Designing a minibinder for a putative pre-16S rRNA nuclease

This site asks a binder to cover exposed hydrophobic side chains while accommodating the polar and charged groups among them. The target, a putative pre-16S rRNA nuclease from the Bacteroidota/Chlorobiota group, presents a strand edge beside a helical surface, and any polar group buried there needs a partner to replace the water it loses. All the structures and binding outcomes below are predicted from models of the complex, not measured.

Target sequence: MVSKYLGIDYGLKRVGIAVSDEGKTISFSRTTFENDSNLFDKILNICREDLISKIIIGLPVKLNSEDTHITQSVKTFSAELKDFLNKQNIFPDFFFIDERYTSSLAQSYITESVKSKKKRKNKSLTDSISAQIILQDFLDREKNLTN

Starting binder, 64 residues: DDGLTPEERVILKKYFLPKFNIYFYFNPDDSLEEKLDYIDEHLAKYPRIRRFIRERVRKFFLSQ

Co-folded model of the target and the binder:
Amino acid sequence: MVSKYLGIDYGLKRVGIAVSDEGKTISFSRTTFENDSNLFDKILNICREDLISKIIIGLPVKLNSEDTHITQSVKTFSAELKDFLNKQNIFPDFFFIDERYTSSLAQSYITESVKSKKKRKNKSLTDSISAQIILQDFLDREKNLTN
Amino acid sequence: DDGLTPEERVILKKYFLPKFNIYFYFNPDDSLEEKLDYIDEHLAKYPRIRRFIRERVRKFFLSQ
């Protein structure tokens, strides 16, 4: 079994999830979870099912005071998730990617690809595509460093 | 390395991969063959990219 990487677009209400292929060259949007008391168990299940060896979390680097709160929430989420997984004997490496504009980029792709205005406003889709973009950015950077 | 040039990787990453993921989101009940047909249709002009992504999509969804 070959490991995969997990991409996370963390939000206060919803958490977007993406997973890499085994070759770690492309990323797939997987799902969006509610940010509730079951979140860590759901992530644990994915870590076991997909043999996750690296978790990549989008970290919005802030330009104003309103966004400083979300940046700290992401760091707190990451630390708590790492502790939770380690207690379950799962030890993936954690990385942050600066993704200040990932949500805007996801929305641009959705606008180009989806004609229905109703479907364009699907927040779960936006979150999962954002997670895919976050993970793809990491995969591309990792490959460039090894080339 | 993975069979694609830097230009081909940019084309895949920026123009097709998000589009394919959006398609998969709205068509979760499509068979693997239907997903691969969608890819073939959109990558007719890019046979190396098509081969690269087809193989990885096939492996990914068979492992689900």

Each mutant is made from, and compared with, the parent sequence, meaning the best design so far. Edits are always to the binder, whose helices 1 and 3 face the target.

1. Problem: In helix 1, Phe24 rests on target Phe28, and Tyr25 touches target Leu125 and hydrogen-bonds to target Asn122. Ile53 in helix 3 meets target Ile26. What does Phe24→Trp/Tyr25→Ala/Ile53→Ala do? Solution: Predicted affinity is much lower. Trp24 keeps its partner, but Ala25 only grazes target Leu125 and Ala53 loses contact. The two truncations probably leave hydrophobic surface uncovered.

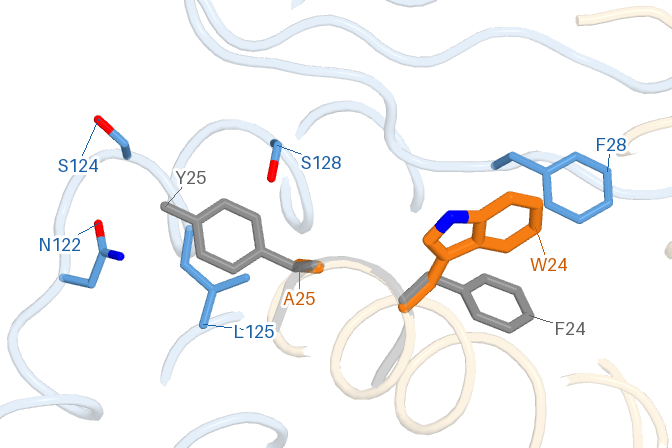
Tyr25→Ala and Phe24→Trp near target Phe28, Asn122 and Leu125, with old side chains gray, new ones orange and target residues blue. Throughout, dashed lines are the polar contacts of just the one model drawn; the text goes by what most predictions agree on, which may be fewer bonds.

2. Problem: Phe24 contacts target Phe28, while Ile49 in helix 3 has no lasting target partner. How does Phe24→Lys/Ile49→Ala fare? Solution: The predicted loss is large, and the complex cannot be modelled reliably. A charge may suit the aromatic patch poorly, or shortening Ile49 may loosen the binder's fold.

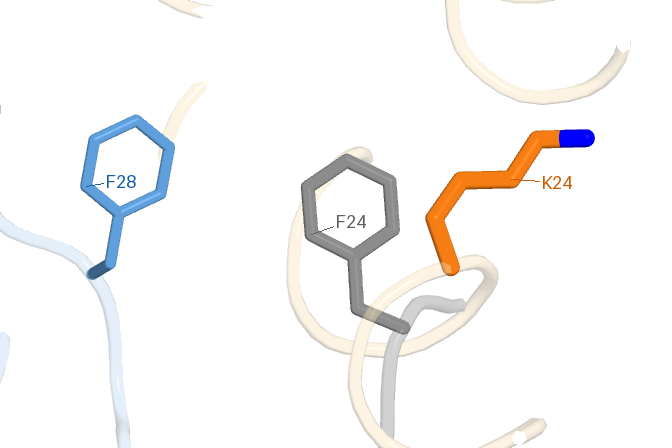
Phe24→Lys beside target Phe28.

3. Problem: In helix 1, Leu17 lies against target Ile26 and Gln136, and Pro18 against target Tyr109. What follows from Leu17→Phe/Pro18→Val? Solution: Predicted affinity decreases. Phe17 trades target Gln136 for Ser27 and Phe28, and Val18 adds target Ile129, but the hydrogen bonds from Lys14 and Gln64 disappear. The extra bulk may disturb how the binder sits.

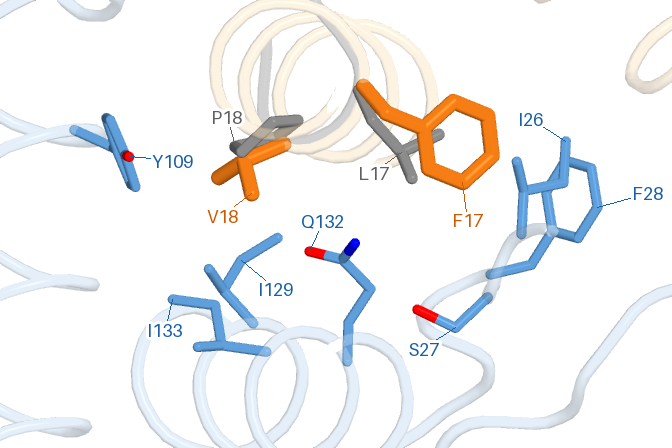
Leu17→Phe and Pro18→Val among target Ile26, Phe28, Tyr109 and Ile129.

4. Problem: Lys14 makes a backbone hydrogen bond with target Tyr109, while Glu7 and Tyr15, also in helix 1, lack steady contacts. Does Glu7→Ala/Lys14→Arg/Tyr15→Glu matter? Solution: Predicted affinity is about the same, and the parent sequence stays. Arg14 preserves the bond, and the other two positions remain free. Salt bridges appear from Lys13 to target Asp137 and Lys59 to target Glu22, while Gln64 loses its hydrogen bond.

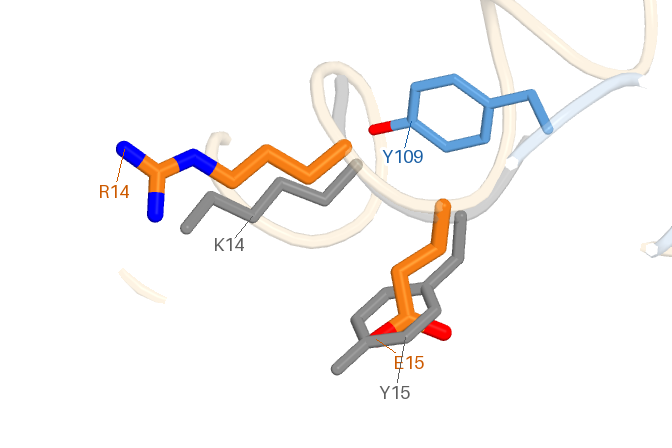
Lys14→Arg and Tyr15→Glu near target Tyr109.

5. Problem: Pro18 touches target Tyr109, whereas Tyr15 and helix 2's Glu34 have no regular partners. What is expected of Tyr15→Glu/Pro18→Thr/Glu34→Ala? Solution: This is a predicted gain, and the mutant becomes the parent sequence. Thr18 keeps target Tyr109 and hydrogen-bonds to target Gln132, and Lys19 now meets target Tyr109 too. Threonine's methyl and hydroxyl plausibly suit this mixed surface. Glu15 and Ala34 make no steady contact, but indirect contributions cannot be excluded.

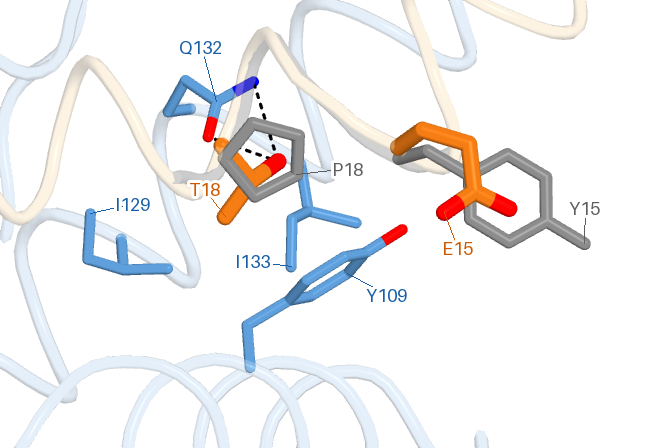
Pro18→Thr and Tyr15→Glu with target Tyr109, Ile129, Gln132 and Ile133.

6. Problem: Leu17 spans target Ile26 and Gln136, and Tyr25 meets target Asn122 and Leu125. How does Leu17→Asn/Tyr25→Phe compare? Solution: It is far inferior by the score. Asn17 merely brushes target Gln132 and Gln136, and Phe25 retains only target Leu125. An amide is probably a poor cover for target Ile26, though the missing hydroxyl at 25 may also count.

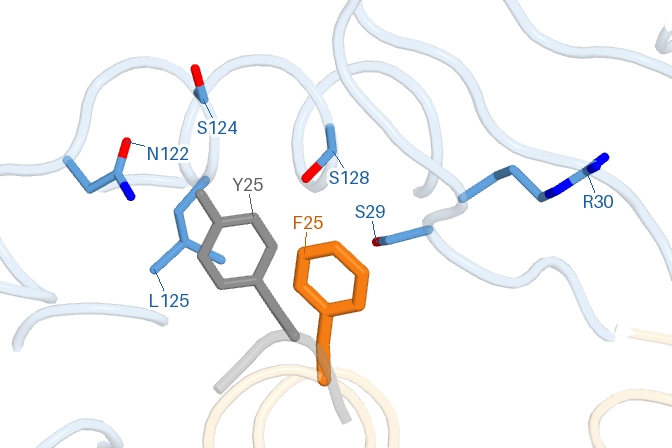
Tyr25→Phe near target Asn122, Leu125 and Ser128.

7. Problem: Leu17 sits on target Ile26 and Gln136, and Phe52 in helix 3 skims target Thr25 and Ile26. What about Leu17→Phe/Phe52→His? Solution: Predicted affinity decreases sharply. Phe17 keeps both partners, but His52 has none, and Lys13 loses its packing on target Gln136 and Asp140. As in mutant 3, a ring at 17 may displace its neighbours, and histidine may add to the cost.

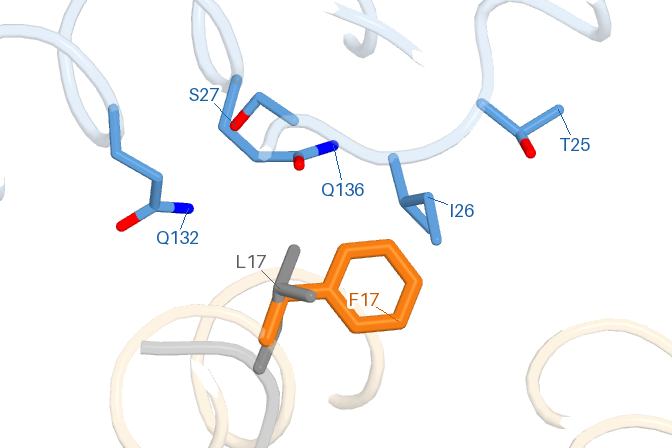
Leu17→Phe between target Ile26 and Gln136.

8. Problem: Lys13 in helix 1 touches target Gln136 and forms a salt bridge with target Asp140. Phe60 in helix 3 covers target Val19 and Phe28, and the loop residue Asp2 is free. What does Asp2→Gln/Lys13→Arg/Phe60→Leu bring? Solution: A large predicted loss. Arg13 keeps the salt bridge, but Leu60 misses target Val19, and Arg56 loses its bridge to target Asp21. A smaller side chain at 60 may anchor helix 3 less well.

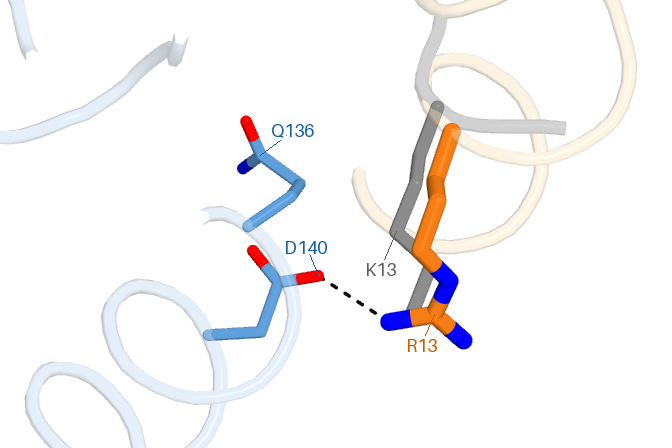
Lys13→Arg beside target Gln136 and Asp140.

9. Problem: Phe26 in helix 1 contacts target Val114, Lys119 and Leu125. In helix 3, Arg56 engages target Asp21, Thr25 and Ile26, and Phe60 covers target Val19 and Phe28. How does Phe26→Tyr/Arg56→Tyr/Phe60→Asn fare? Solution: Predicted affinity is far lower, with no dependable binding geometry. Removing a charge partner and making a hydrophobic contact polar could each contribute.

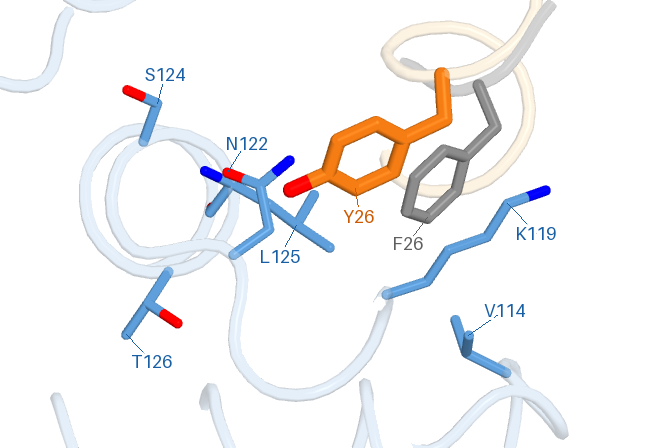
Phe26→Tyr, laid onto the parent sequence's pose, near target Val114, Lys119 and Leu125.

10. Problem: Asn21 in helix 1 hydrogen-bonds to the backbone of target Ser27 and Ser29. Leu17 touches target Ile26 and Gln136, and Ser63 in helix 3 grazes target Lys4. What results from Leu17→Tyr/Asn21→Gln/Ser63→Asn? Solution: It is expected to reduce affinity greatly. Gln21 keeps the hydrogen bonds, but Tyr17 loses target Gln136, Asn63 is unengaged, and Lys14 and Lys19 leave target Tyr109. Two longer side chains may push helix 1 outward.

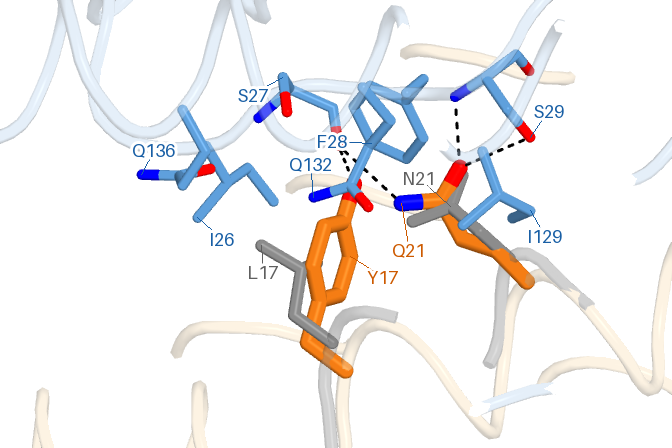
Asn21→Gln and Leu17→Tyr along target Ile26, Ser27, Phe28 and Ser29.

11. Problem: Tyr25 meets target Asn122 and Leu125, Arg56 pairs with target Asp21, and Phe60 lies over target Val19 and Phe28. What is the effect of Tyr25→Pro/Arg56→Leu/Phe60→Val? Solution: The predicted loss is severe, and the binder's placement is uncertain. Proline may distort helix 1, while helix 3 gives up both a charge and a broad ring.

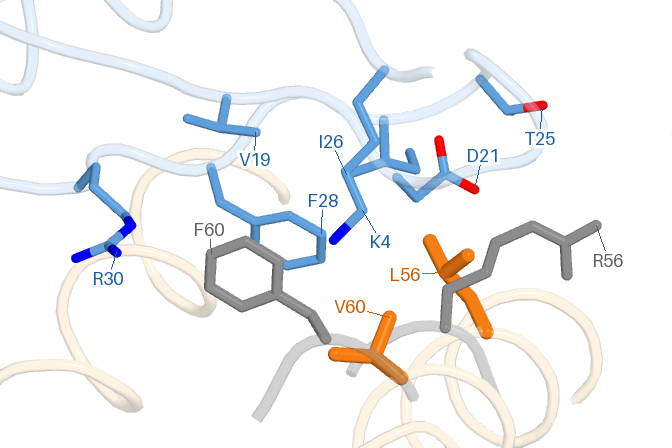
Arg56→Leu and Phe60→Val facing target Val19, Asp21, Ile26 and Phe28.

12. Problem: Ile22 in helix 1 nestles among target Tyr109, Ile110, Ser113 and Ile129. Phe26 touches target Val114, Lys119 and Leu125, and Ser63 is just within reach of target Lys4. How does Ile22→Leu/Phe26→Gln/Ser63→Leu compare? Solution: Predicted affinity is lower. Leu22 exchanges target Ser113 for Leu125, Gln26 loses target Lys119, and Leu63 stays marginal. An amide against target Val114 and Leu125 is a plausible cost, as is the altered branching at 22.

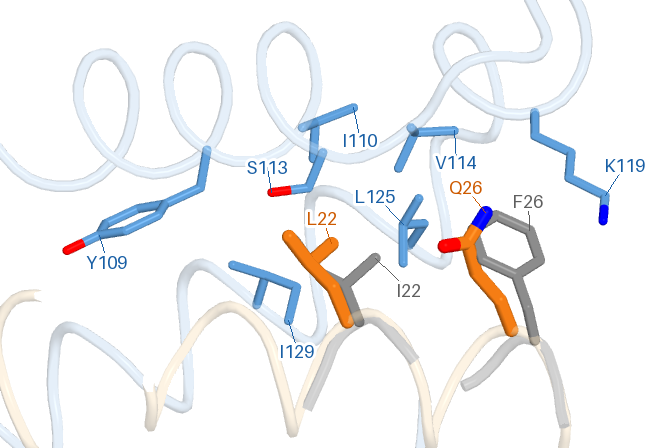
Ile22→Leu and Phe26→Gln among target Tyr109, Ile110, Val114, Leu125 and Ile129.

13. Problem: Lys13 pairs with target Asp140, Thr18 touches target Tyr109 and bonds to target Gln132, and Leu43 lies in a loop without steady contacts. What does Lys13→Arg/Thr18→Pro/Leu43→Tyr do? Solution: It is inferior by the score. Arg13 keeps lysine's contacts and Tyr43 makes none, but Pro18 loses the hydrogen bond and Lys19 leaves target Tyr109. This reverses the changes seen in mutant 5, supporting a role for threonine.

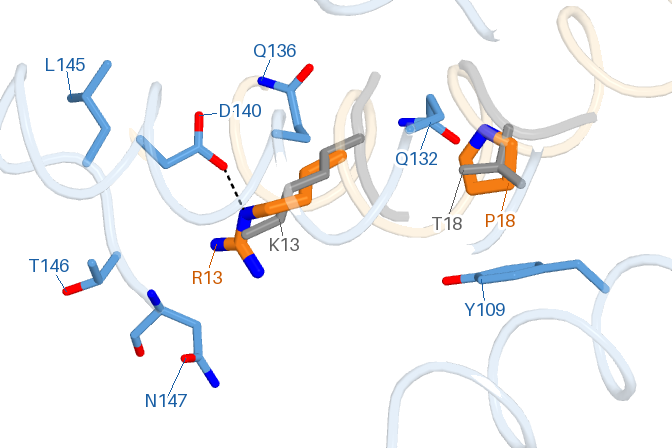
Lys13→Arg and Thr18→Pro near target Tyr109, Gln132, Gln136 and Asp140.

14. Problem: Ile22 occupies the pocket by target Ile110, Tyr25 meets target Asn122 and Leu125, and Phe52 skims target Thr25 and Ile26. What follows from Ile22→Tyr/Tyr25→Phe/Phe52→Tyr? Solution: Predicted affinity decreases steeply. Tyr52 gains a hydrogen bond to target Thr25, but the binder shifts. Tyr22 loses target Ile110 and Ser113, Phe25 swaps target Asn122 for Ser29, and Thr18 releases target Gln132. Tyrosine is probably too large for the pocket.

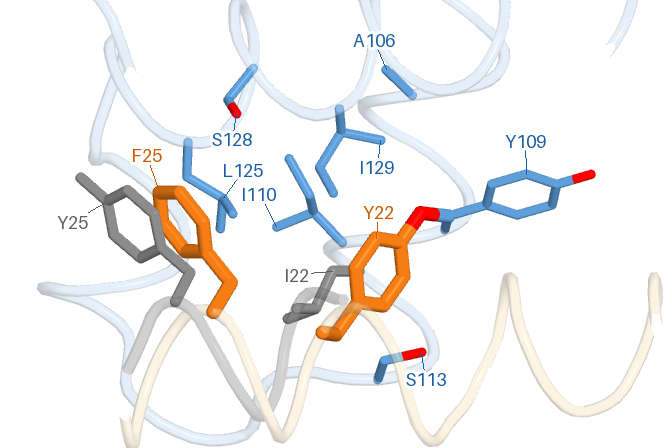
Ile22→Tyr and Tyr25→Phe with target Tyr109, Ile110, Leu125 and Ile129.

15. Problem: Lys14 bonds to target Tyr109, and Tyr25 lies against target Asn122 and Leu125. How does Lys14→Arg/Tyr25→Pro fare? Solution: Predicted affinity is much lower. The binder moves, Arg14 loses contact, and Pro25 only brushes target Ser29 and Leu125. Since mutant 4 tolerates Arg14, proline is the likelier cause: it removes the aromatic ring and a backbone hydrogen-bond donor.

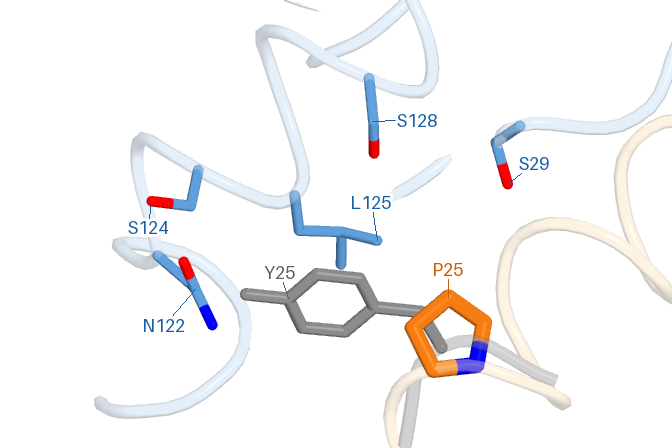
Tyr25→Pro near target Ser29, Asn122 and Leu125.

16. Problem: Arg9 in helix 1 has no steady partner, and Phe26 contacts target Val114, Lys119 and Leu125. What is expected of Arg9→Phe/Phe26→Leu? Solution: Predicted affinity increases, and both edits enter the parent sequence. Phe9 reaches target Thr25, and Leu26 keeps target Val114 and Leu125. Ile22 adds target Leu125, while Tyr25 gives up target Asn122, hydrogen bond included, for Ser128. A smaller hydrophobe may let the helix settle closer, although the new Phe9 contact could equally explain the gain.

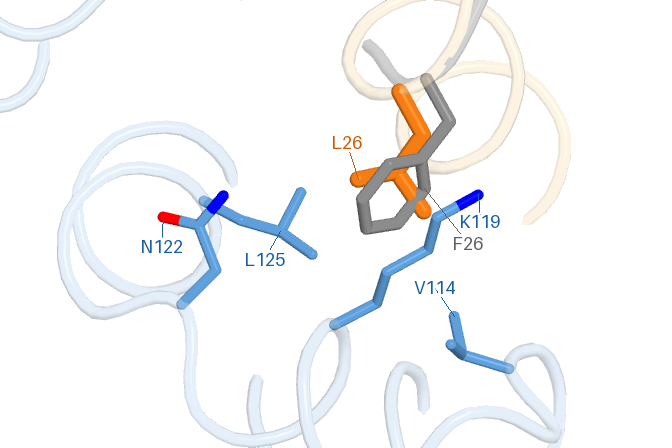
Phe26→Leu beside target Val114, Lys119 and Leu125.

17. Problem: Leu12 in helix 1 grazes target Ile26, Lys14 bonds to target Tyr109, and the terminal Gln64 bonds to target Arg30. Does Leu12→Lys/Lys14→Gly/Gln64→Thr matter? Solution: Predicted affinity is essentially unchanged, so the parent sequence stays. All three positions lose contact, and Phe9 and Lys13 lose packing. Meanwhile Glu15, Thr18 and Phe20 gain target Tyr109, Ile133 and Phe28, respectively. The lost bonds may be worth little, or the new packing may compensate.

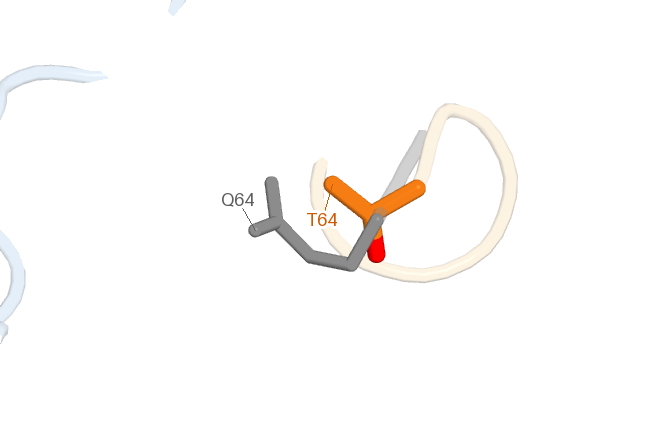
Gln64→Thr, with the old binder laid onto the new pose and no target residue close enough to draw.

18. Problem: Leu17 touches target Ile26 and Gln136. In helix 3, Lys59 skims target Glu22 and Phe60 covers target Val19 and Phe28. What does Leu17→Thr/Lys59→Ile/Phe60→Gln bring? Solution: It is expected to reduce affinity substantially. Thr17 retains only target Ile26, Gln60 only target Phe28, and Ile59 nothing. Lys14 gains a salt bridge to target Asp140, which apparently cannot offset two weakened hydrophobic contacts.

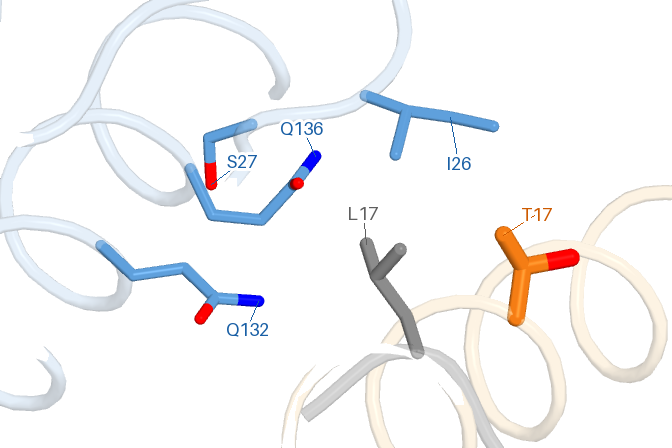
Leu17→Thr near target Ile26 and Gln136.

19. Problem: Lys13 meets target Gln136 and Asp140, and Ile22 contacts target Tyr109, Ile110, Ser113, Leu125 and Ile129. How does Lys13→Ala/Ile22→Tyr compare? Solution: It is far inferior by the score. Ala13 loses both partners, Tyr22 touches only target Val114 and Leu125, and Thr18 loses its hydrogen bond. Tyrosine again seems not to fit, and the missing salt bridge may compound the loss.

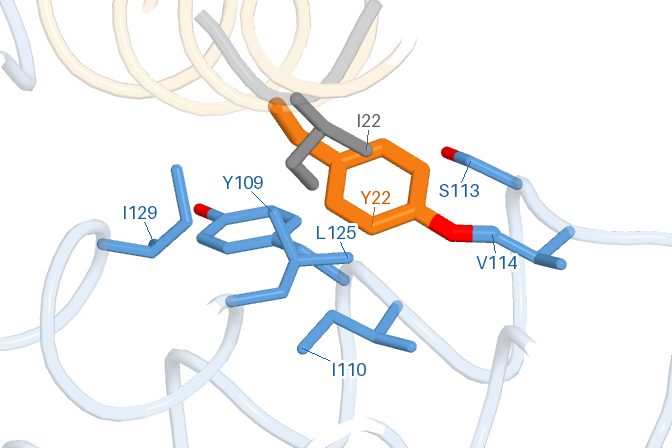
Ile22→Tyr among target Tyr109, Ile110, Val114, Leu125 and Ile129.

The best design is mutant 16, which carries Arg9→Phe/Tyr15→Glu/Pro18→Thr/Phe26→Leu/Glu34→Ala. Its predicted affinity is much higher than that of the starting binder, and its interface is modelled with confidence.

Final sequence: DDGLTPEEFVILKKEFLTKFNIYFYLNPDDSLEAKLDYIDEHLAKYPRIRRFIRERVRKFFLSQ

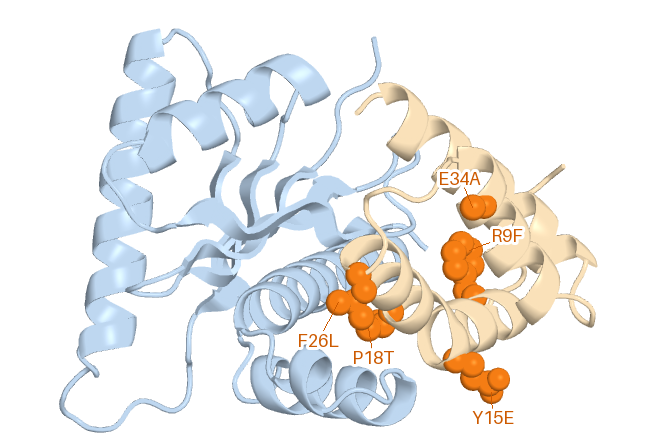
The final complex, with the target pale blue, the binder pale orange and side chains that differ from the start as orange spheres.

What does this target want from a binder? Because the edits come in groups, the preferences at single positions are inferences. Along helix 1, the predictions favor medium-sized aliphatic side chains: Leu17 on target Ile26, Ile22 in the pocket by target Ile110 and Ile129, and Leu26 on target Val114 and Leu125. Small polar residues suit the positions among them, with Thr18 bonding to target Gln132 and Asn21 to the strand backbone. Tyr25 is favored against target Leu125, although its bond to target Asn122 appears dispensable. Toward the edge, Lys13 pairs with target Asp140, Lys19 with target Glu112, and Phe9 rests on target Thr25.

On helix 3, the predictions favor a broad ring at 60 over target Val19 and Phe28, supported by Val57, and arginine at 56 opposite target Asp21. Positions 12, 14 and 64 appear more forgiving. The predictions disfavor aromatic or polar replacements at 17, tyrosine at 22, proline at 18 or 25, a charge at 24, and smaller or polar side chains at 60.